# Fitting a nanobody to the helices of an anti-anti-sigma factor

Leucine, valine and methionine offer a binder few hydrogen bonds, so a surface rich in them has to be recognized largely by shape. That was the problem at this site on an anti-anti-sigma factor from a Magnetococcales bacterium, where greasy helices lie beside more polar loops.

Target sequence: MIKLNEQGNGSYEIVLSKSFDFENLNDFKTYLQKVTEDKAKQLSINFGQVEYIDSSALGMLMLAKHETDMSHCELRLCNVKNGHAKDVLHLVKFNQLFTIQES

Starting nanobody: QVQLVESGGGLVQPGGSLRLSCAASGFTFSSAFMNWYRQVPGQGLEWVTSILSSGFINYADSVKGRFTVSRDNPKSTVSLQMNSLKPEDTGVYYCMAILFSRPITRHWGQGTQVTVSS

This is the structural model for those sequences.
């Protein structure tokens, strides 16, 4: 179960679940739509709980990048810890596409 | 058995073109994350381009605008069209698949030689 937090001051946070995969697609799209409709200044995607990601997760991140670029919203991936998810993000070169705050 | 077989390498003049192909078998191709890497003489493996199962594409800065990656899911192939080739593009080009099993696995082809020389 992923969550959307409104942090005030135009900042939003999507908190990802233990497995970030296809099951999250509908909720992720809904949250991203609200973020862009609210004209958010910043969106953080919180990987703090994430232990697994799949190919759909990579597609969701690319959708987020496209939508936030189009709405001039700053996108960050935060709390990316050592482990499977970080390794995958680096393997697919997303560390070159996204601002990643590692913990 | 996962297999990746590259083809289409060869000798070409600077400014020329080549089209590489990677034939895949032994896995569900449409869900795989497909990549091209190259081994340039005197350097380690260099990432060239990636194409996600969703169709999103990313290129290394050194090839952007000159190389085009594509995938044909029905035929289980990924292709790399290389235009405006330069001597520094010389190397062994490898197809690599990332399979999102648990755990994630990586699979490499044997490579195909590309030589850009006058």
């Amino acid at each position: 179960m992923i969550k959307l937090n409104e942090q005030g001051n135009g900042s939003y946070e999507i908190v990802l679940s233990k497995s970030f995969d296809f099951e999250n697609l509908n909720d992720f799209k809904t949250y991203l739509q609200k973020v862009t409709e609210d004209k958010a200044k910043q969106l953080s995607i919180n990987f703090g709980q994430v232990e697994y990601i799949d190919s759909s997760a990579l597609g969701m991140l690319m959708l987020a990048k496209h939508e936030t670029d189009m709405s001039h919203c700053e996108l960050r991936l935060c709390n990316v810890k050592n482990g499977h998810a970080k390794d995958v993000l680096h393997l697919v070169k997303f560390n070159q596409l996204f601002t990643i705050q590692e913990s | 058995q996962v297999q990746l077989v590259e083809s289409g390498g060869g000798l070409v003049q600077p400014g020329g073109s080549l089209r590489l192909s990677c034939a895949a078998s032994g896995f569900t191709f449409s869900s795989a994350f497909m990549n091209w890497y190259r081994q340039v003489p005197g350097q380690g493996l260099e990432w060239v381009t990636s194409i996600l199962s969703s169709g999103f594409i990313n290129y290394a800065d050194s090839v952007k605008g000159r190389f085009t990656v594509s995938r044909d899911n029905p035929k289980s192939t990924v292709s790399l069209q290389m235009n405006s080739l330069k001597p520094e593009d010389t190397g062994v080009y490898y197809c690599m698949a990332i399979l999102f099993s648990r755990p994630i696995t990586r699979h490499w082809g044997q490579g195909t030689q590309v030589t850009v020389s006058s």

Every structure and binding effect described here was computed, not measured. Each design was made from, and compared with, the best one so far, called the template. Replacements are always in the nanobody, numbered sequentially rather than by an antibody scheme.

## Design 1

Changing leucine 52 to tyrosine and phenylalanine 100 to tryptophan was predicted to be damaging. Leu52 in CDR2 had rested on the target's Leu58 and Phe94, while Phe100 in CDR3 had covered Asp54, Ser55, Leu58 and Val88. The variant had no reliable pose, perhaps because a larger side chain did not fit.

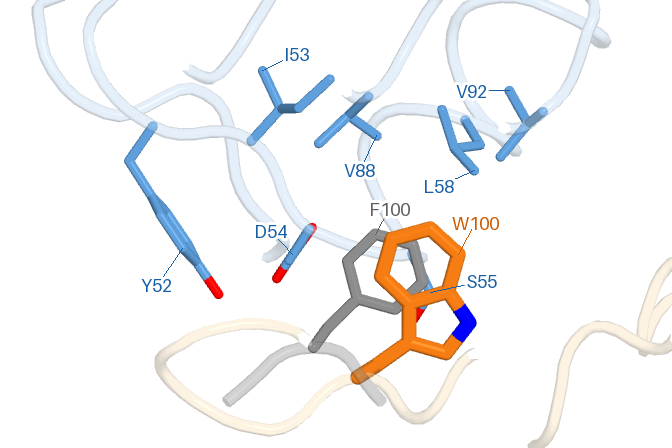
Phenylalanine 100 to tryptophan near Asp54, Ser55, Leu58 and Val88, with the old side chain gray, the new one orange and target residues blue. These views use one predicted model apiece and draw its polar contacts as dashes; a bond that most other predictions lack is treated as absent in the text.

## Design 2

With asparagine 58 to threonine and arginine 102 to glycine, computed binding went down. Asn58 in CDR2 had touched the target's Leu97, and Arg102 in CDR3 had lain against Tyr52 and hydrogen-bonded to Ser19. Glycine cannot supply those side-chain contacts, though the uncertain pose left the cause open.

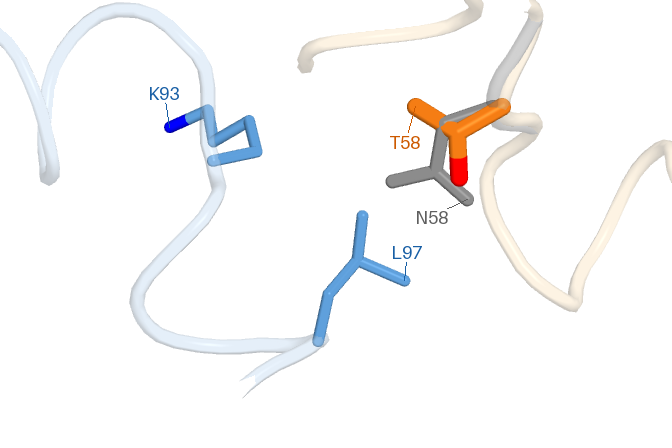
Asparagine 58 to threonine, overlaid on the template's pose, near target Lys93 and Leu97.

## Design 3

Phenylalanine 33 to tryptophan, paired with arginine 102 to valine, lowered computed binding. Phe33 in CDR1 had sat against the target's Leu58 and Val92. Crowding there or the loss of arginine's reach could have been responsible, but no dependable pose emerged.

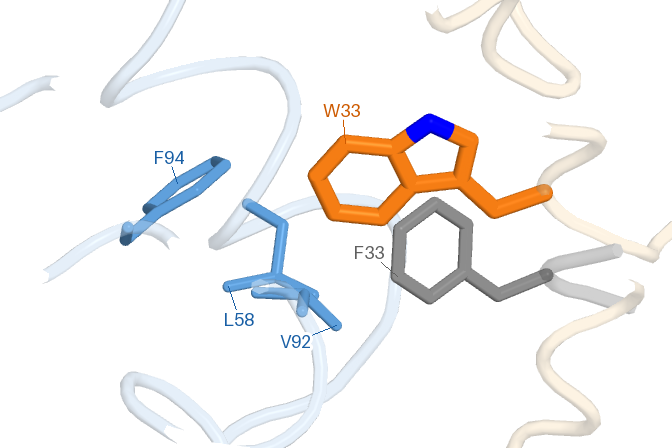
Phenylalanine 33 to tryptophan near target Leu58, Val92 and Phe94.

## Design 4

Asparagine 58 to tyrosine and isoleucine 104 to phenylalanine were together predicted to be highly advantageous, and this became the template. Where asparagine had reached only the target's Leu97, tyrosine lay across Val92, Phe94 and Leu97 and hydrogen-bonded to the Val92 backbone. A ring with a polar tip suits such a greasy patch with an available backbone group.

Phe104 in CDR3 kept isoleucine's partners, target His84 and Val88. Framework Tyr37 gained the target's Lys93, while Leu52 and Phe100 shed some contacts. Tyrosine 58 seemed the likelier contributor, but it was not tested alone.

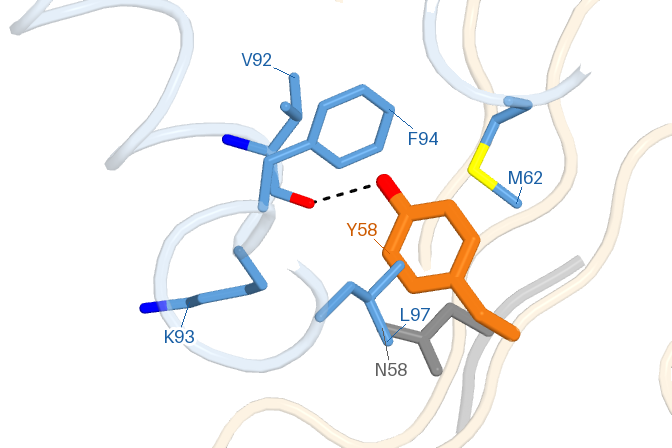
Asparagine 58 to tyrosine near target Val92, Phe94 and Leu97.

## Design 5

Computed binding went down on changing isoleucine 98 to phenylalanine. This CDR3 residue kept its contact with the target's Leu91 and added Val92, and Phe100 regained Asp54. The added contacts did not explain the decline, although a rigid ring may have fitted less comfortably.

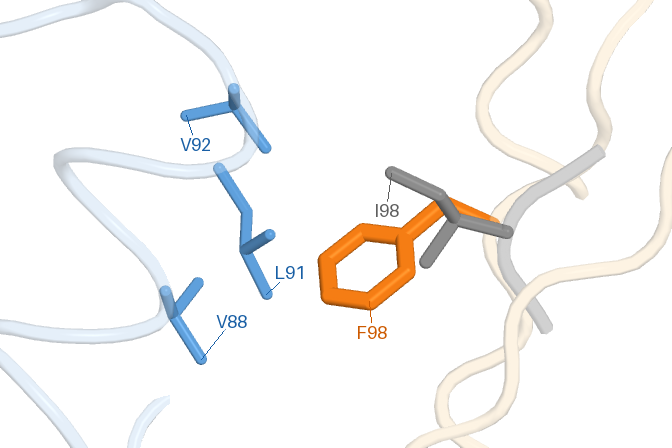
Isoleucine 98 to phenylalanine near target Val88, Leu91 and Val92.

## Design 6

Phenylalanine 56 to valine plus tyrosine 58 to valine was predicted to be severely damaging. Phe56 in CDR2 had spanned the target's Gly59, Met62 and Leu63, beside the patch held by Tyr58. The complex could not be placed with confidence, plausibly because valines were too short to replace the rings.

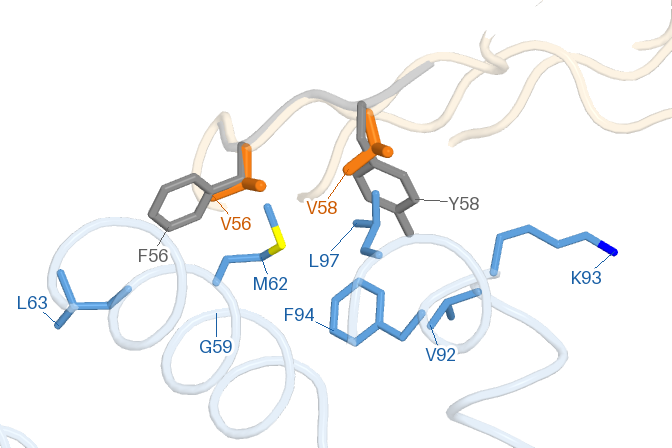
Phenylalanine 56 and tyrosine 58 to valine, overlaid on the template's pose, near target Met62, Leu63, Val92 and Phe94.

## Design 7

After serine 53 to arginine and phenylalanine 56 to leucine, computed binding fell sharply. Ser53 in CDR2 had only grazed the target's Ser55. Arginine brought bulk and charge there, while leucine removed the flat face that had covered the neighboring helix surface. Either might explain the unsettled pose.

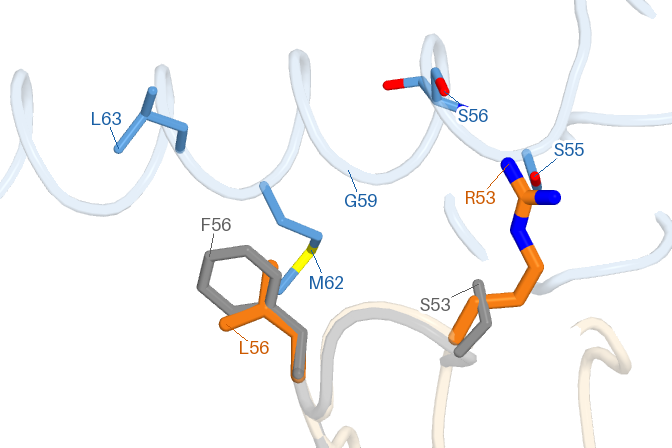
Serine 53 to arginine and phenylalanine 56 to leucine, overlaid on the template's pose, near target Ser55, Gly59, Met62 and Leu63.

## Design 8

Replacing phenylalanine 100 with threonine and arginine 102 with histidine was predicted to be very damaging. The old residues had lain against the target's Ser55 and Leu58, and against Tyr52, respectively. Both replacements were shorter, which may have loosened CDR3, and no trustworthy pose resulted.

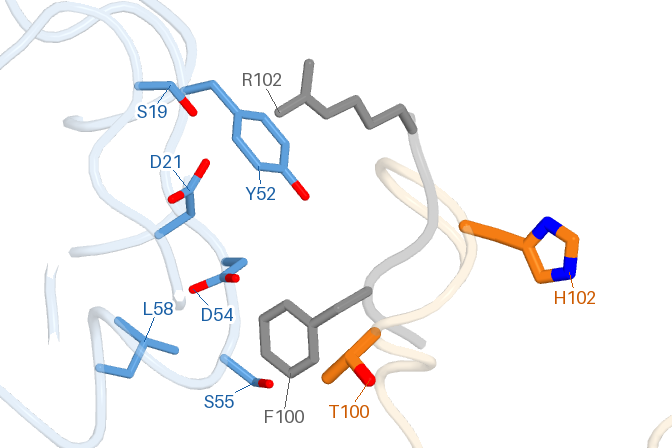
Phenylalanine 100 to threonine and arginine 102 to histidine, overlaid on the template's pose, near target Tyr52, Ser55 and Leu58.

## Design 9

Leucine 52 to asparagine with serine 53 to isoleucine sent computed binding far down. This put a polar amide where leucine had met the target's Leu58, and a greasy branch where serine had brushed Ser55. Both were plausible mismatches, though the pose was too uncertain to tell.

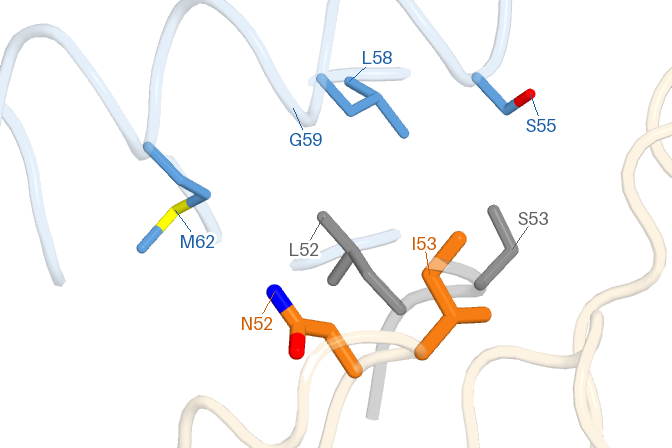
Leucine 52 to asparagine and serine 53 to isoleucine near target Ser55 and Leu58.

## Design 10

For tyrosine 58 to asparagine and isoleucine 98 to asparagine, the prediction was heavy damage. The pair gave up tyrosine's ring and hydroxyl and set an amide where isoleucine had met the target's Leu91. No convincing pose remained. Since the starting nanobody had docked with Asn58, position 98 may have shared the blame.

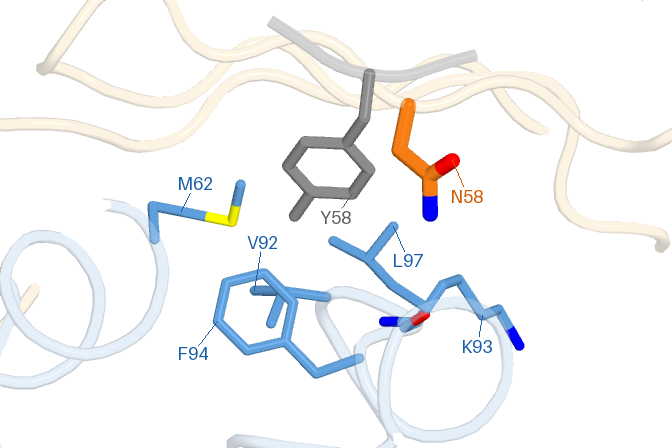
Tyrosine 58 to asparagine near target Val92, Phe94 and Leu97.

## Design 11

Computed binding dropped steeply with tyrosine 58 to valine and arginine 106 to lysine. Valine could not offer tyrosine's hydrogen bond to the target's Val92. Lysine kept the charge of Arg106 in CDR3, but not the flat tip of a residue that had leaned on Leu91. Without a reliable pose, the effects could not be separated.

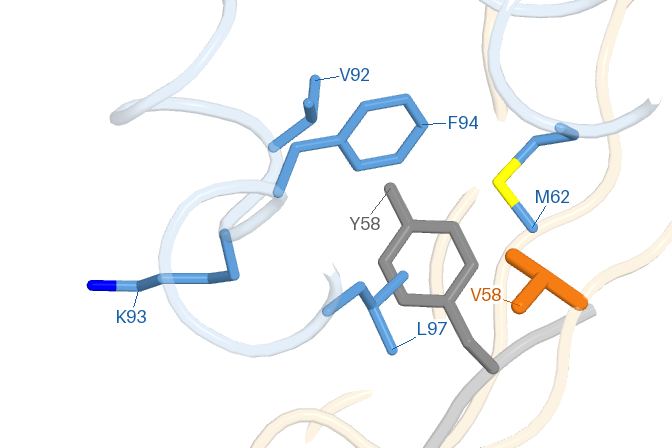
Tyrosine 58 to valine near target Val92, Phe94 and Leu97.

## Design 12

On its own, phenylalanine 56 to methionine was predicted to be damaging. Methionine retained the target's Met62 but lost Gly59 and Leu63. Being hydrophobic was apparently not enough, as a flexible chain covered less of the helix than the ring had.

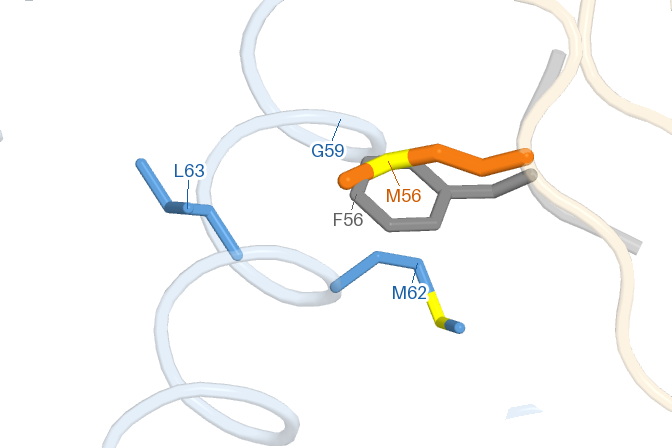
Phenylalanine 56 to methionine near target Gly59, Met62 and Leu63.

## Design 13

Serine 53 to asparagine raised computed binding and was carried into the template. Like serine, asparagine made only glancing contact with the target's Ser55, while Leu52 lost Leu58 and Phe56 lost Gly59. A modest polar group may suit a serine neighbor, but the contacts did not account for the gain.

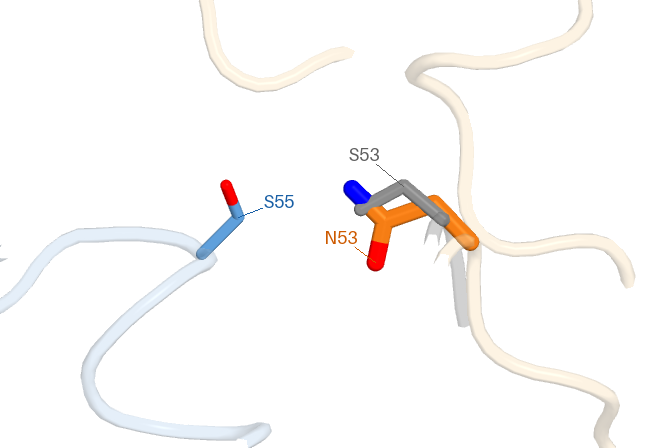
Serine 53 to asparagine beside target Ser55.

## Design 14

Combining phenylalanine 56 to tryptophan with isoleucine 98 to phenylalanine was predicted to be damaging. Tryptophan added the target's Gly59 and His66 to Met62 and Leu63, and Phe98 again added Val92 to Leu91. More contact thus brought no predicted benefit. Phe98 had already been unfavorable alone, so tryptophan's own effect stayed unclear.

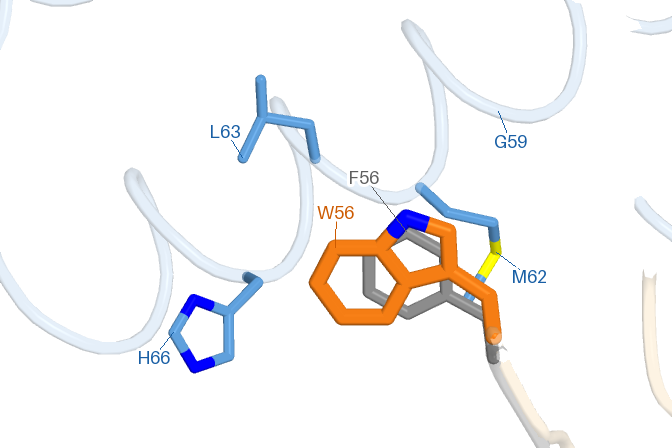
Phenylalanine 56 to tryptophan near target Gly59, Met62, Leu63 and His66.

## Design 15

Tyrosine 58 to asparagine, this time with isoleucine 98 to serine, brought computed binding down a long way. As in design 10, the pose was unresolved. Small polar residues probably could not replace the nonpolar cover over the target's Leu91, Val92, Phe94 and Leu97.

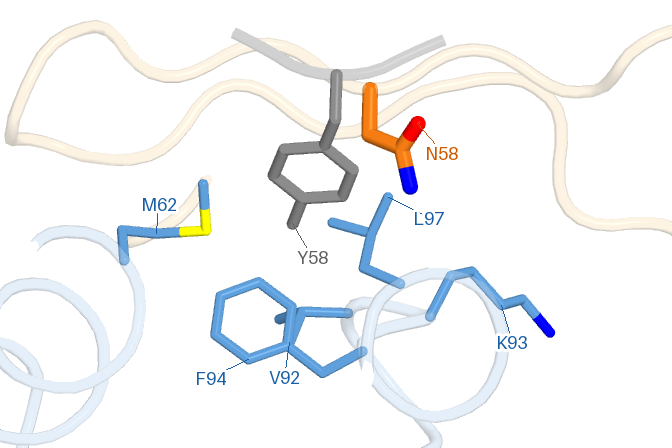
Tyrosine 58 to asparagine near target Val92, Phe94 and Leu97.

## Design 16

Phenylalanine 33 to valine and phenylalanine 104 to proline were jointly predicted to be advantageous, and both entered the template. Phe33 had contacted the target's Ser55, Leu58 and Val92, whereas valine just skimmed Leu58. Proline kept His84 but let go of Val88.

Meanwhile, the binder's Asn53 formed a hydrogen bond to Ser55, Leu52 recovered Leu58, and Phe56 recovered Gly59. Less bulk may have let CDR2 settle closer, and proline may have stiffened CDR3, but neither replacement was isolated.

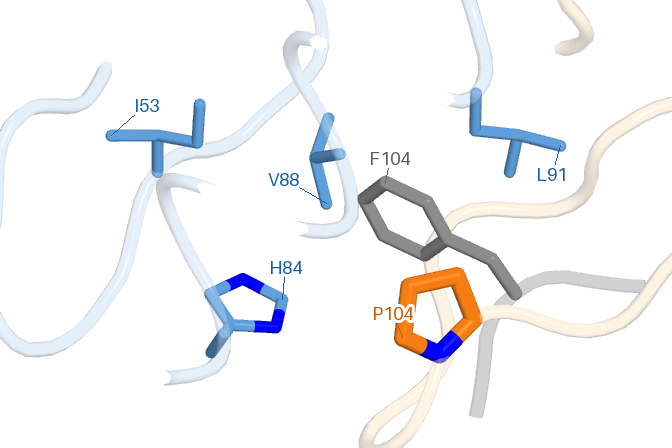
Phenylalanine 104 to proline near target His84, Val88 and Leu91.

## Design 17

With arginine 102 to valine and arginine 106 to isoleucine, computed binding went down greatly. The arginines had rested on the target's Tyr52 and Leu91. Short, branched replacements removed their reach and two positive charges, either of which might explain why no credible pose was found.

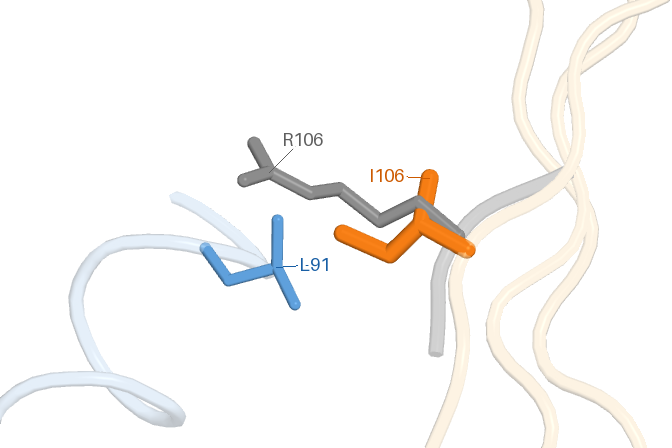
Arginine 106 to isoleucine, overlaid on the template's pose, beside target Leu91.

## What this target wants

Design 16 was the best overall, with a confidently modelled interface and far better predicted binding than the start. It carried Val33, Asn53, Tyr58 and Pro104.

Final nanobody: QVQLVESGGGLVQPGGSLRLSCAASGFTFSSAVMNWYRQVPGQGLEWVTSILNSGFIYYADSVKGRFTVSRDNPKSTVSLQMNSLKPEDTGVYYCMAILFSRPPTRHWGQGTQVTVSS

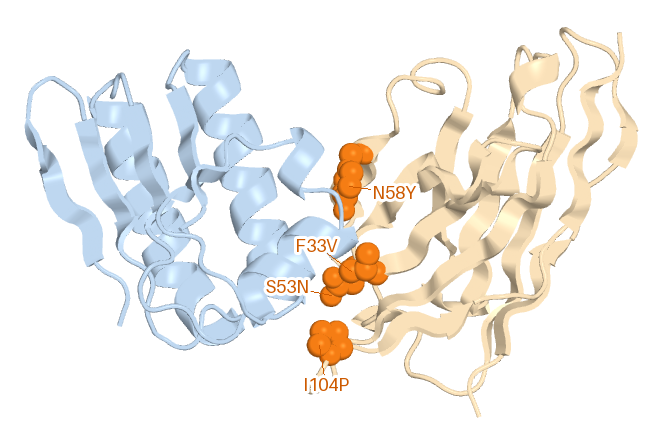
The final complex, with the target pale blue, the binder pale orange and side chains that differ from the start as orange spheres.

The predictions favored two rings in CDR2: tyrosine at 58, covering the target's Val92, Phe94 and Leu97 and bonding to its backbone, and phenylalanine at 56, over Gly59, Met62 and Leu63. Beside them, they favored leucine at 52 against the target's Leu58 and a small polar asparagine at 53 facing Ser55.

In CDR3, the preferred set was Ile98 and Arg106 on the target's Leu91, Phe100 across Asp54, Ser55, Leu58 and Val88, and Arg102 on Tyr52. Framework Tyr37 and Trp47 met the target's Lys93. Compact residues at 33 and 104 were favored as a pair.

The predictions argued against giving up the rings at 56, 58 or 100, making 52 or 98 polar, or replacing either arginine, though most of that evidence came from paired replacements. They also discouraged bulk for its own sake: phenylalanine at 98 touched more of the target and still lowered computed binding.